# Reshaping a minibinder's interface with GrpE

The binder covers a mostly helical surface of the nucleotide exchange factor GrpE from Methanomassiliicoccales. Methionines and alanines line one end, branched hydrophobic residues continue toward the other, and charged side chains lie along the way. The 81-residue minibinder meets this surface with two helices.

Target sequence: MTLTLDEELENYRNREAYNRAMEKAIPVAEKIAMEKAMEKAMEEASETIIEEISKVTLNVMDSLDITIDEALGIMDLEEPMRSKVYEKVNEKNSER

Starting binder sequence: MSTRERLARFVEAFEEYVRNRRGFASELNRELARVKRSGDGDPSDVVRRLMRRGRRVFREAEEQLEEAAAAVRRAIAEDDD

All structures and binding effects here are computed, not measured. Each round makes mutations in the best binder so far, called the reference, and is compared with it.

## Round 1: Leu7 to Phe

In the binder's first helix, Leu7 rests against target Met34 and Met38. The mutation under evaluation is Leu7 to Phe, and the result is predicted to bind more tightly than the starting design.

Phe7 touches target Met34 and Ala37, while nearby contacts rearrange: binder Phe10 gains target Ala41, for example, and binder Phe14 loses target Met42. Alanine leaves room on a helix surface, which the larger ring probably fills. Phe7 is carried forward.

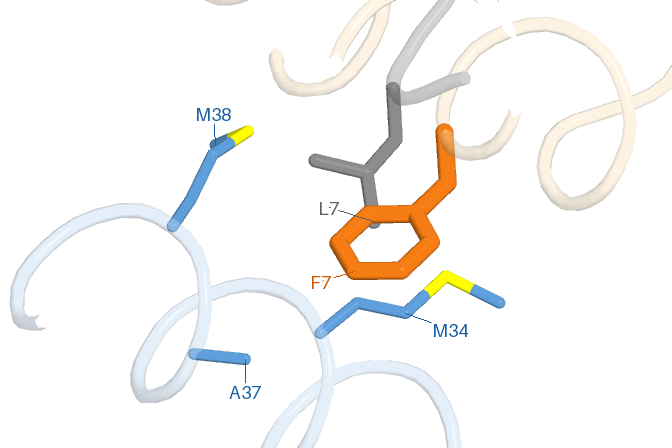
Leu7 to Phe, with the old side chain in gray, the new one in orange, and target Met34, Ala37 and Met38 in blue. Only one of the repeated predictions is pictured each time, with dashes for its possible hydrogen bonds; some don't hold up in repeat predictions, and the text doesn't count them.

## Round 2: Lys36 to Met

Farther along the first helix, binder Lys36 touches target Ser63 and hydrogen-bonds to its backbone. Changing Lys36 to Met brings a gain in predicted affinity.

Met36 gives up that bond and lies against target Leu64, while binder Tyr17 and Phe24 pick up target Ile49 and Val56, respectively. A flexible, nonpolar chain beside leucine may be worth more than a hydrogen bond for which water competes. Met36 joins the reference.

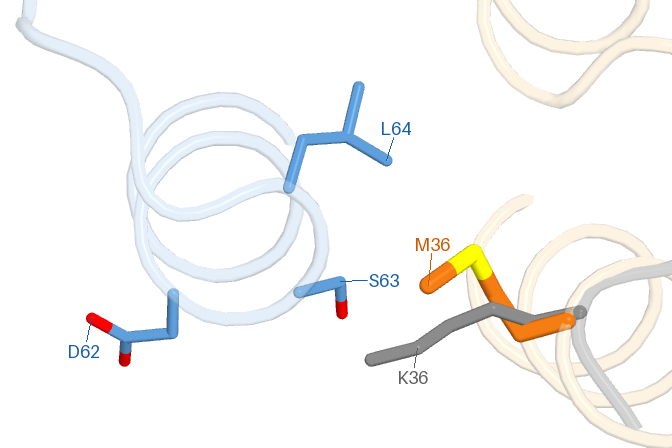
Lys36 to Met, beside target Asp62, Ser63 and Leu64.

## Round 3: Tyr17 to Phe and Ser44 to Ile

Binder Tyr17, in the first helix, contacts target Ala45 and Ile49, and binder Ser44, in the second, contacts target Ile74. Upon mutation of Tyr17 to Phe and Ser44 to Ile, the complex is predicted to form more readily.

Both positions keep their partners, so the contacts alone do not explain the gain. Each mutation removes a hydroxyl near nonpolar target residues, which may make burial easier, but neither can be credited separately. Both enter the reference.

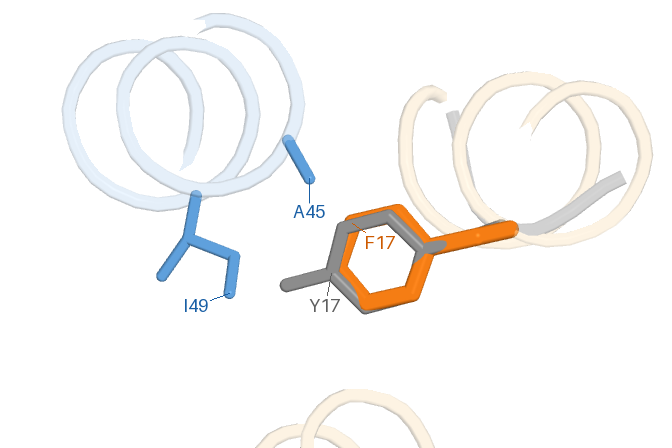
Tyr17 to Phe, beside target Ala45 and Ile49.

## Round 4: Ile76 to Met

Near the end of the second helix, binder Ile76 leans on target Lys31. With Ile76 changed to Met, the modelled complex seems just as tightly bound.

Met76 keeps that contact and also reaches target Met34, while binder Arg73 stops packing against target Glu35. These changes may offset each other. The reference keeps Ile76.

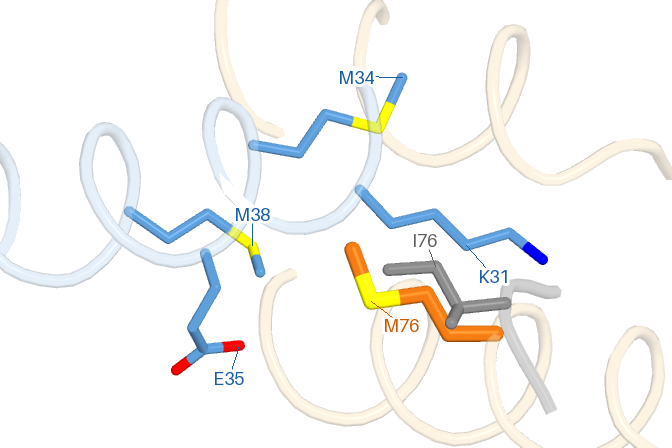
Ile76 to Met, with target Lys31, Met34, Glu35 and Met38.

## Round 5: Ile76 to Met and Asp79 to Glu

Binder Ile76 and Asp79, about a helical turn apart, both touch target Lys31, and the aspartate forms a salt bridge with it. For Ile76 to Met combined with Asp79 to Glu, the computed verdict is that the change is inconsequential.

Met76 adds a backbone hydrogen bond to target Lys31 and contact with target Met34, but Glu79 only grazes the lysine. The salt bridge appears dispensable in this setting. Neither mutation is kept.

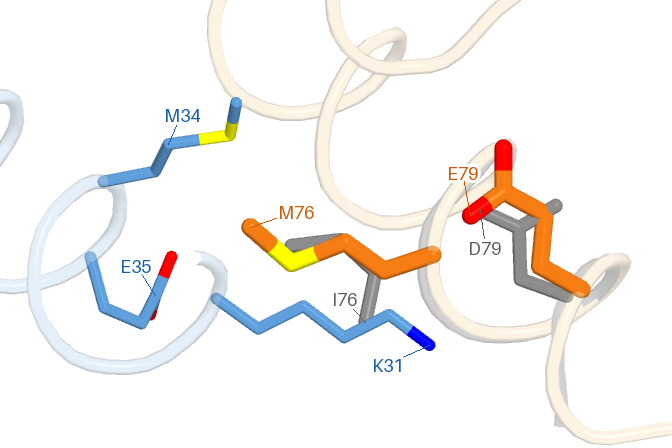
Ile76 to Met and Asp79 to Glu, with target Lys31, Met34 and Glu35.

## Round 6: Arg22 to Lys and Phe24 to Trp

In the first helix, binder Arg22 skims target Thr48 and Glu52. Binder Phe24 touches target Val56 and hydrogen-bonds through its own backbone to target Glu52. With Arg22 to Lys and Phe24 to Trp, the binder is expected to bind about as strongly as the reference.

Trp24 spreads over target Glu52, Ile53 and Val56, while Lys22 stays peripheral. The backbone hydrogen bonds from binder positions 24 and 25 to target Glu52 disappear, perhaps cancelling the benefit of wider coverage. The reference stands.

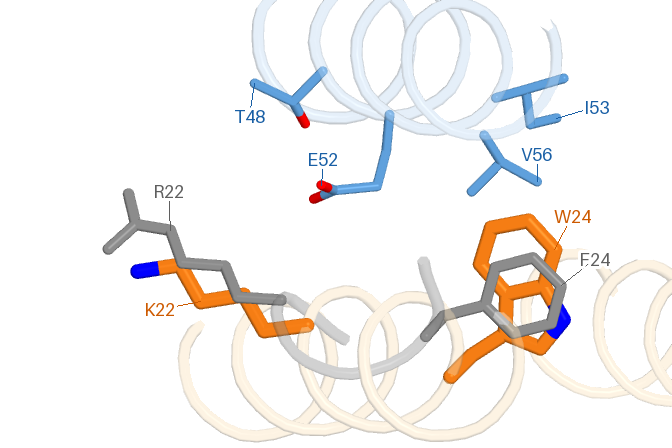
Phe24 to Trp and Arg22 to Lys, with target Thr48, Glu52, Ile53 and Val56.

## Round 7: Phe10 to Leu

Binder Phe10, in the first helix, sits among target Met38, Ala41 and Met42. The mutation this time is Phe10 to Leu, and it yields a far looser predicted binder than the reference.

Leu10 reaches only target Met38, and binder Phe7 loses its own contact with that methionine. Leucine is also hydrophobic, so the ring's size and flat shape probably matter for spanning the space between the methionines. Phe10 stays.

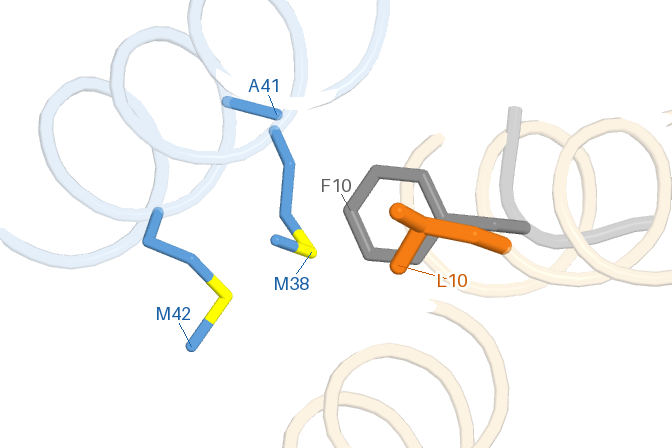
Phe10 to Leu, with target Met38, Ala41 and Met42.

## Round 8: Glu62 to Arg

From the second helix, binder Glu62 touches target Ile49. Changing Glu62 to Arg leaves predicted affinity about level.

Arg62 instead lies against target Met42, hydrogen-bonding to its backbone and to target Ser46. The cost of stripping water from a long, charged side chain and holding it still may absorb what those bonds provide. The reference keeps Glu62.

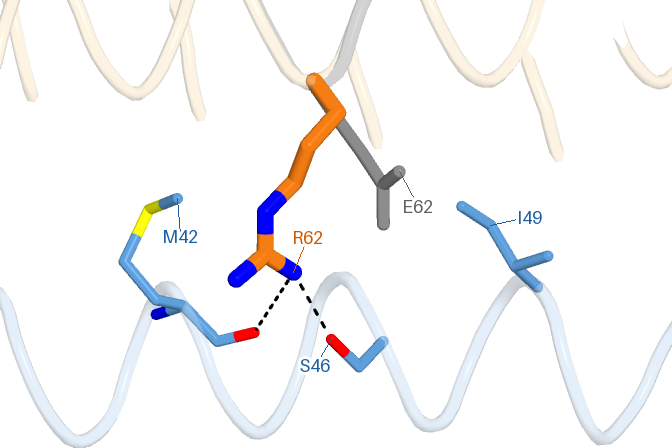
Glu62 to Arg, with target Met42, Ser46 and Ile49.

## Round 9: Leu28 to Ala

Binder Leu28, in the first helix, rests on target Val56. Upon mutation of Leu28 to Ala, the complex is predicted to form about as readily.

Ala28 hardly reaches the valine, and binder Phe24 gains packing against target Glu52. Since Phe24 also covers target Val56, the leucine may be partly redundant. The mutation is not adopted.

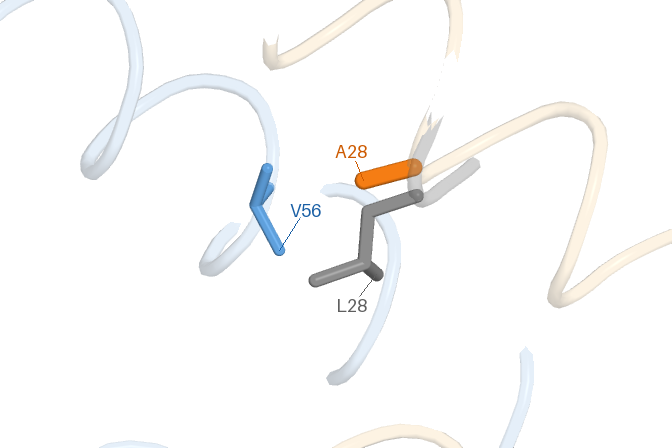
Leu28 to Ala, beside target Val56.

## Round 10: Arg48 to Tyr

In the second helix, binder Arg48 lies against target Ile74. With Arg48 changed to Tyr, the modelled complex appears as firmly bound as before.

Tyr48 contacts Asp76 in a target loop instead. It seems to exchange one contact for another of similar value, and the reference retains Arg48.

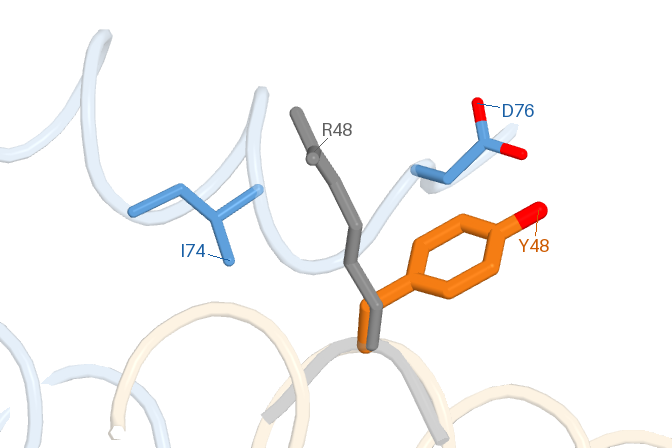
Arg48 to Tyr, with target Ile74 and Asp76.

## Round 11: Phe58 to Leu and Val72 to Leu

On the binder's second helix, Phe58 spans target Ile49 and Ile53, and Val72 touches target Met38. Taken together, Phe58 to Leu and Val72 to Leu are predicted to be detrimental.

Leu58 makes no lasting contact with the target, whereas Leu72 still meets the methionine. Several first-helix contacts also shift. Lost packing against the isoleucines is a plausible cause, although neither mutation is tested alone. Both are dropped.

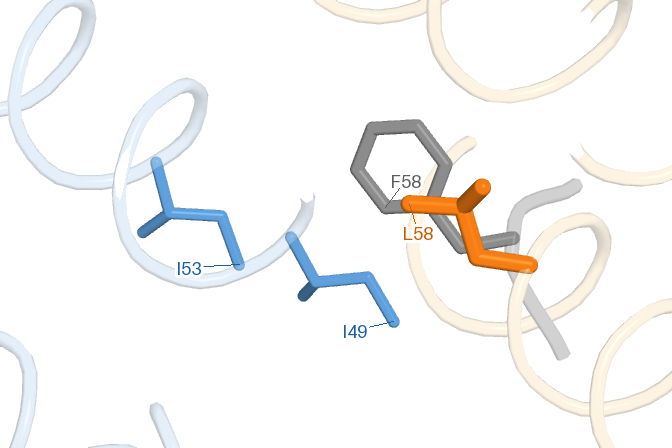
Phe58 to Leu, with target Ile49 and Ile53.

## Round 12: Glu12 to Arg and Val57 to Leu

Neither Glu12 in the binder's first helix nor Val57 in its second consistently touches the target. The variant carrying Glu12 to Arg and Val57 to Leu is expected to bind about as strongly as the reference.

The new side chains also stay off the interface, which probably explains why even a charge reversal makes little difference. Neither is retained.

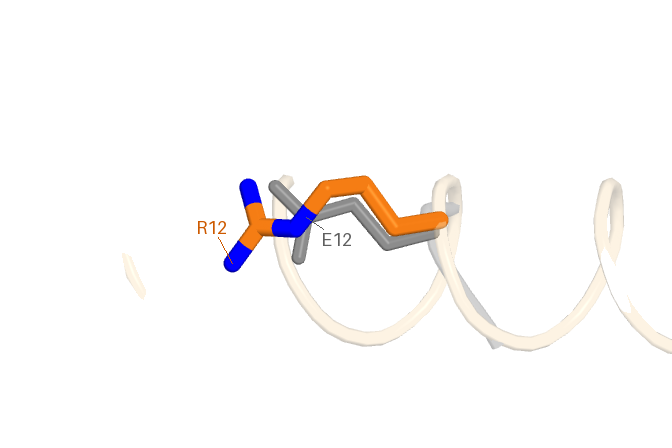
Glu12 to Arg, with no target residue near enough to be drawn.

## Round 13: Arg22 to Lys and Asp79 to Glu

Binder Arg22 brushes target Thr48 and Glu52, while binder Asp79 forms a salt bridge with target Lys31. Here Arg22 to Lys is evaluated with Asp79 to Glu, giving a binder predicted to be as tight as the reference.

Lys22 remains at the margin, and this time Glu79 keeps the salt bridge. With charges and contacts preserved, the target probably meets much the same surface. The reference is unchanged.

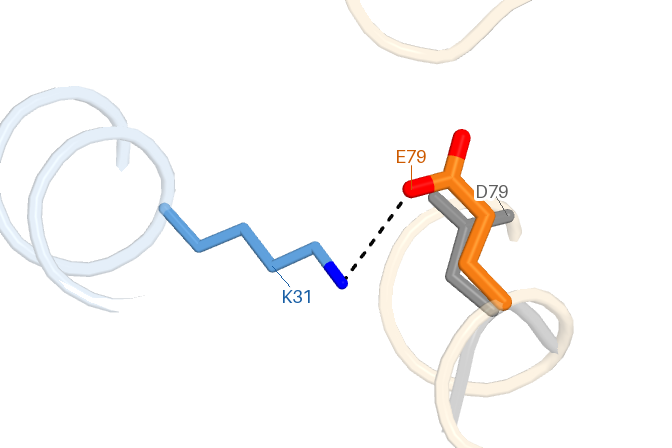
Asp79 to Glu, beside target Lys31.

## Round 14: Arg22 to Lys and Leu28 to Ala

In the binder's first helix, Arg22 just reaches target Thr48 and Glu52, and Leu28 contacts target Val56. Combining Arg22 to Lys with Leu28 to Ala gives rough parity in predicted affinity.

Both new residues make only glancing contact with those partners. As in round 9, a large side chain seems unnecessary at position 28. Neither mutation is carried forward.

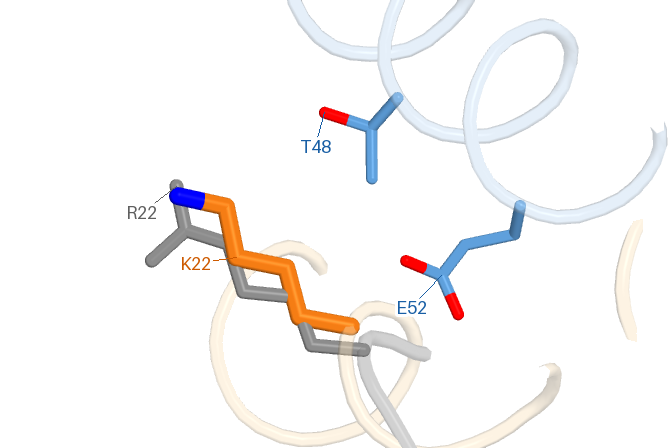
Arg22 to Lys, with target Thr48 and Glu52.

## Round 15: Phe7 to Val and Phe14 to Arg

Along the first helix, binder Phe7 covers target Met34, Ala37 and Met38, and binder Phe14 covers target Ala41, Glu44 and Ala45. Upon mutation of Phe7 to Val and Phe14 to Arg, the complex is predicted to form less readily.

Val7 touches only target Met34. Arg14 keeps target Ala41 and forms a salt bridge with target Glu44, but loses target Ala45. The new charge pair apparently cannot make up for the lost aromatic packing, though each mutation's share is unknown. Both phenylalanines stay.

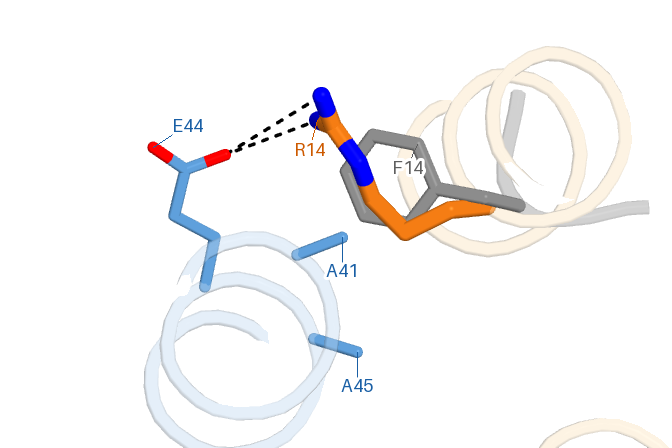
Phe14 to Arg, with target Ala41, Glu44 and Ala45.

## Round 16: Ala25 to Trp

Binder Ala25, in the first helix, nestles against target Glu52 and Lys55, with its backbone hydrogen-bonded to the glutamate. With Ala25 changed to Trp, the modelled complex seems much more loosely bound.

Trp25 hydrogen-bonds to target Glu52 and reaches target Ile53 and Val56. Farther away, however, binder Phe7 loses target Ala37 and Met38, and binder Phe14 loses target Glu44. The bulky ring may lever the helix out of position, disturbing distant packing. Ala25 remains.

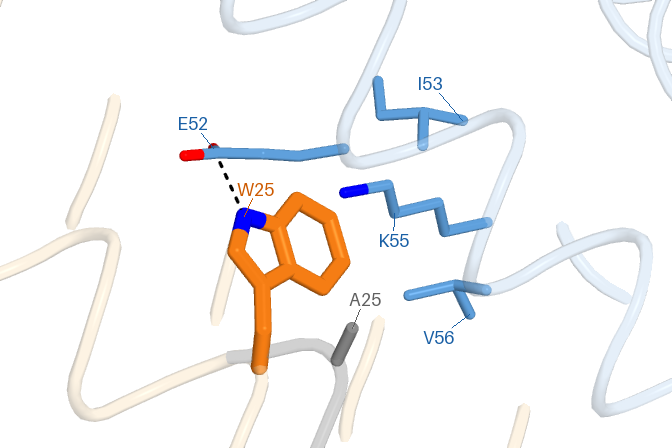
Ala25 to Trp, with target Glu52, Ile53, Lys55 and Val56.

## Round 17: Ser26 to Lys

Binder Ser26, also in the first helix, has no stable partner on the target. Changing Ser26 to Lys is computed to have little consequence.

Lys26 only brushes target Glu52, so the opposite charges probably meet too loosely to help. The reference keeps Ser26.

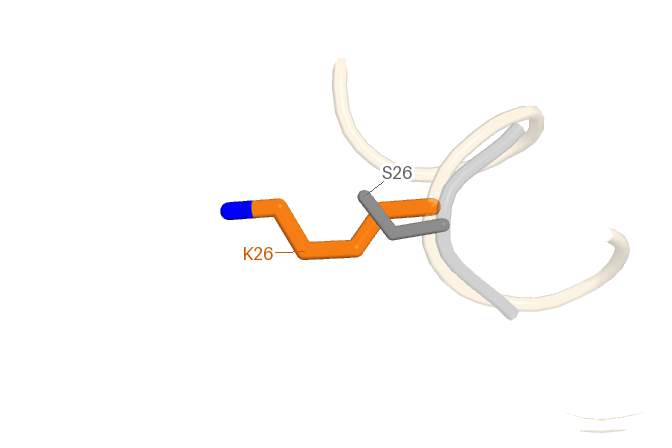
Ser26 to Lys, with no target residue close enough to be shown.

## What GrpE wants from a binder

The best design is the one from round 3, carrying Leu7 to Phe, Tyr17 to Phe, Lys36 to Met and Ser44 to Ile. Its predicted binding is far better than that of the starting design, and its interface is modelled with confidence.

Final binder sequence: MSTRERFARFVEAFEEFVRNRRGFASELNRELARVMRSGDGDPIDVVRRLMRRGRRVFREAEEQLEEAAAAVRRAIAEDDD

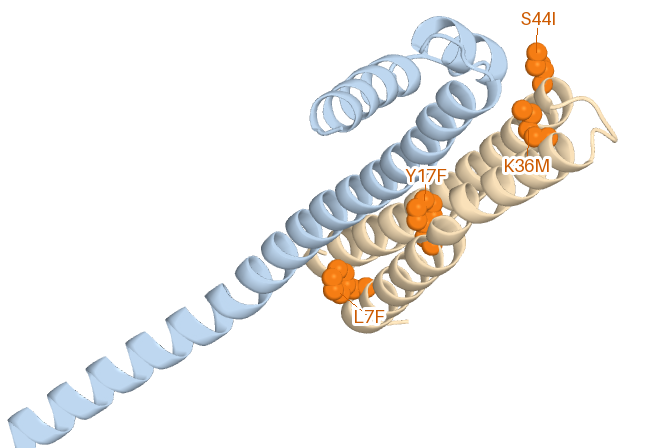
The final complex, with the target in pale blue, the binder in pale orange, and side chains that differ from the start as orange spheres.

The predictions favor aromatic rings along the target's methionine and alanine stretch, from Met34 to Ala45. The evidence is clearest for binder Phe7 and Phe10. Paired mutations also suggest keeping binder Phe14 there, along with binder Phe17 and Phe58 against target Ile49. Toward the other end, the predictions favor nonpolar side chains: binder Met36 against target Leu64 and, less certainly, binder Ile44 against target Ile74.

Binder positions 22, 24, 28, 48, 62, 76 and 79 tolerate the substitutions tried, and new hydrogen bonds there bring no net predicted gain. The changes to avoid appear to be shrinking the rings at binder positions 7, 10 and 58, trading the ring at 14 for a charge, and forcing bulk into 25. Overall, the predictions favor a continuous hydrophobic face, with phenylalanine where the target leaves room and alanine where the binder passes close to target Glu52.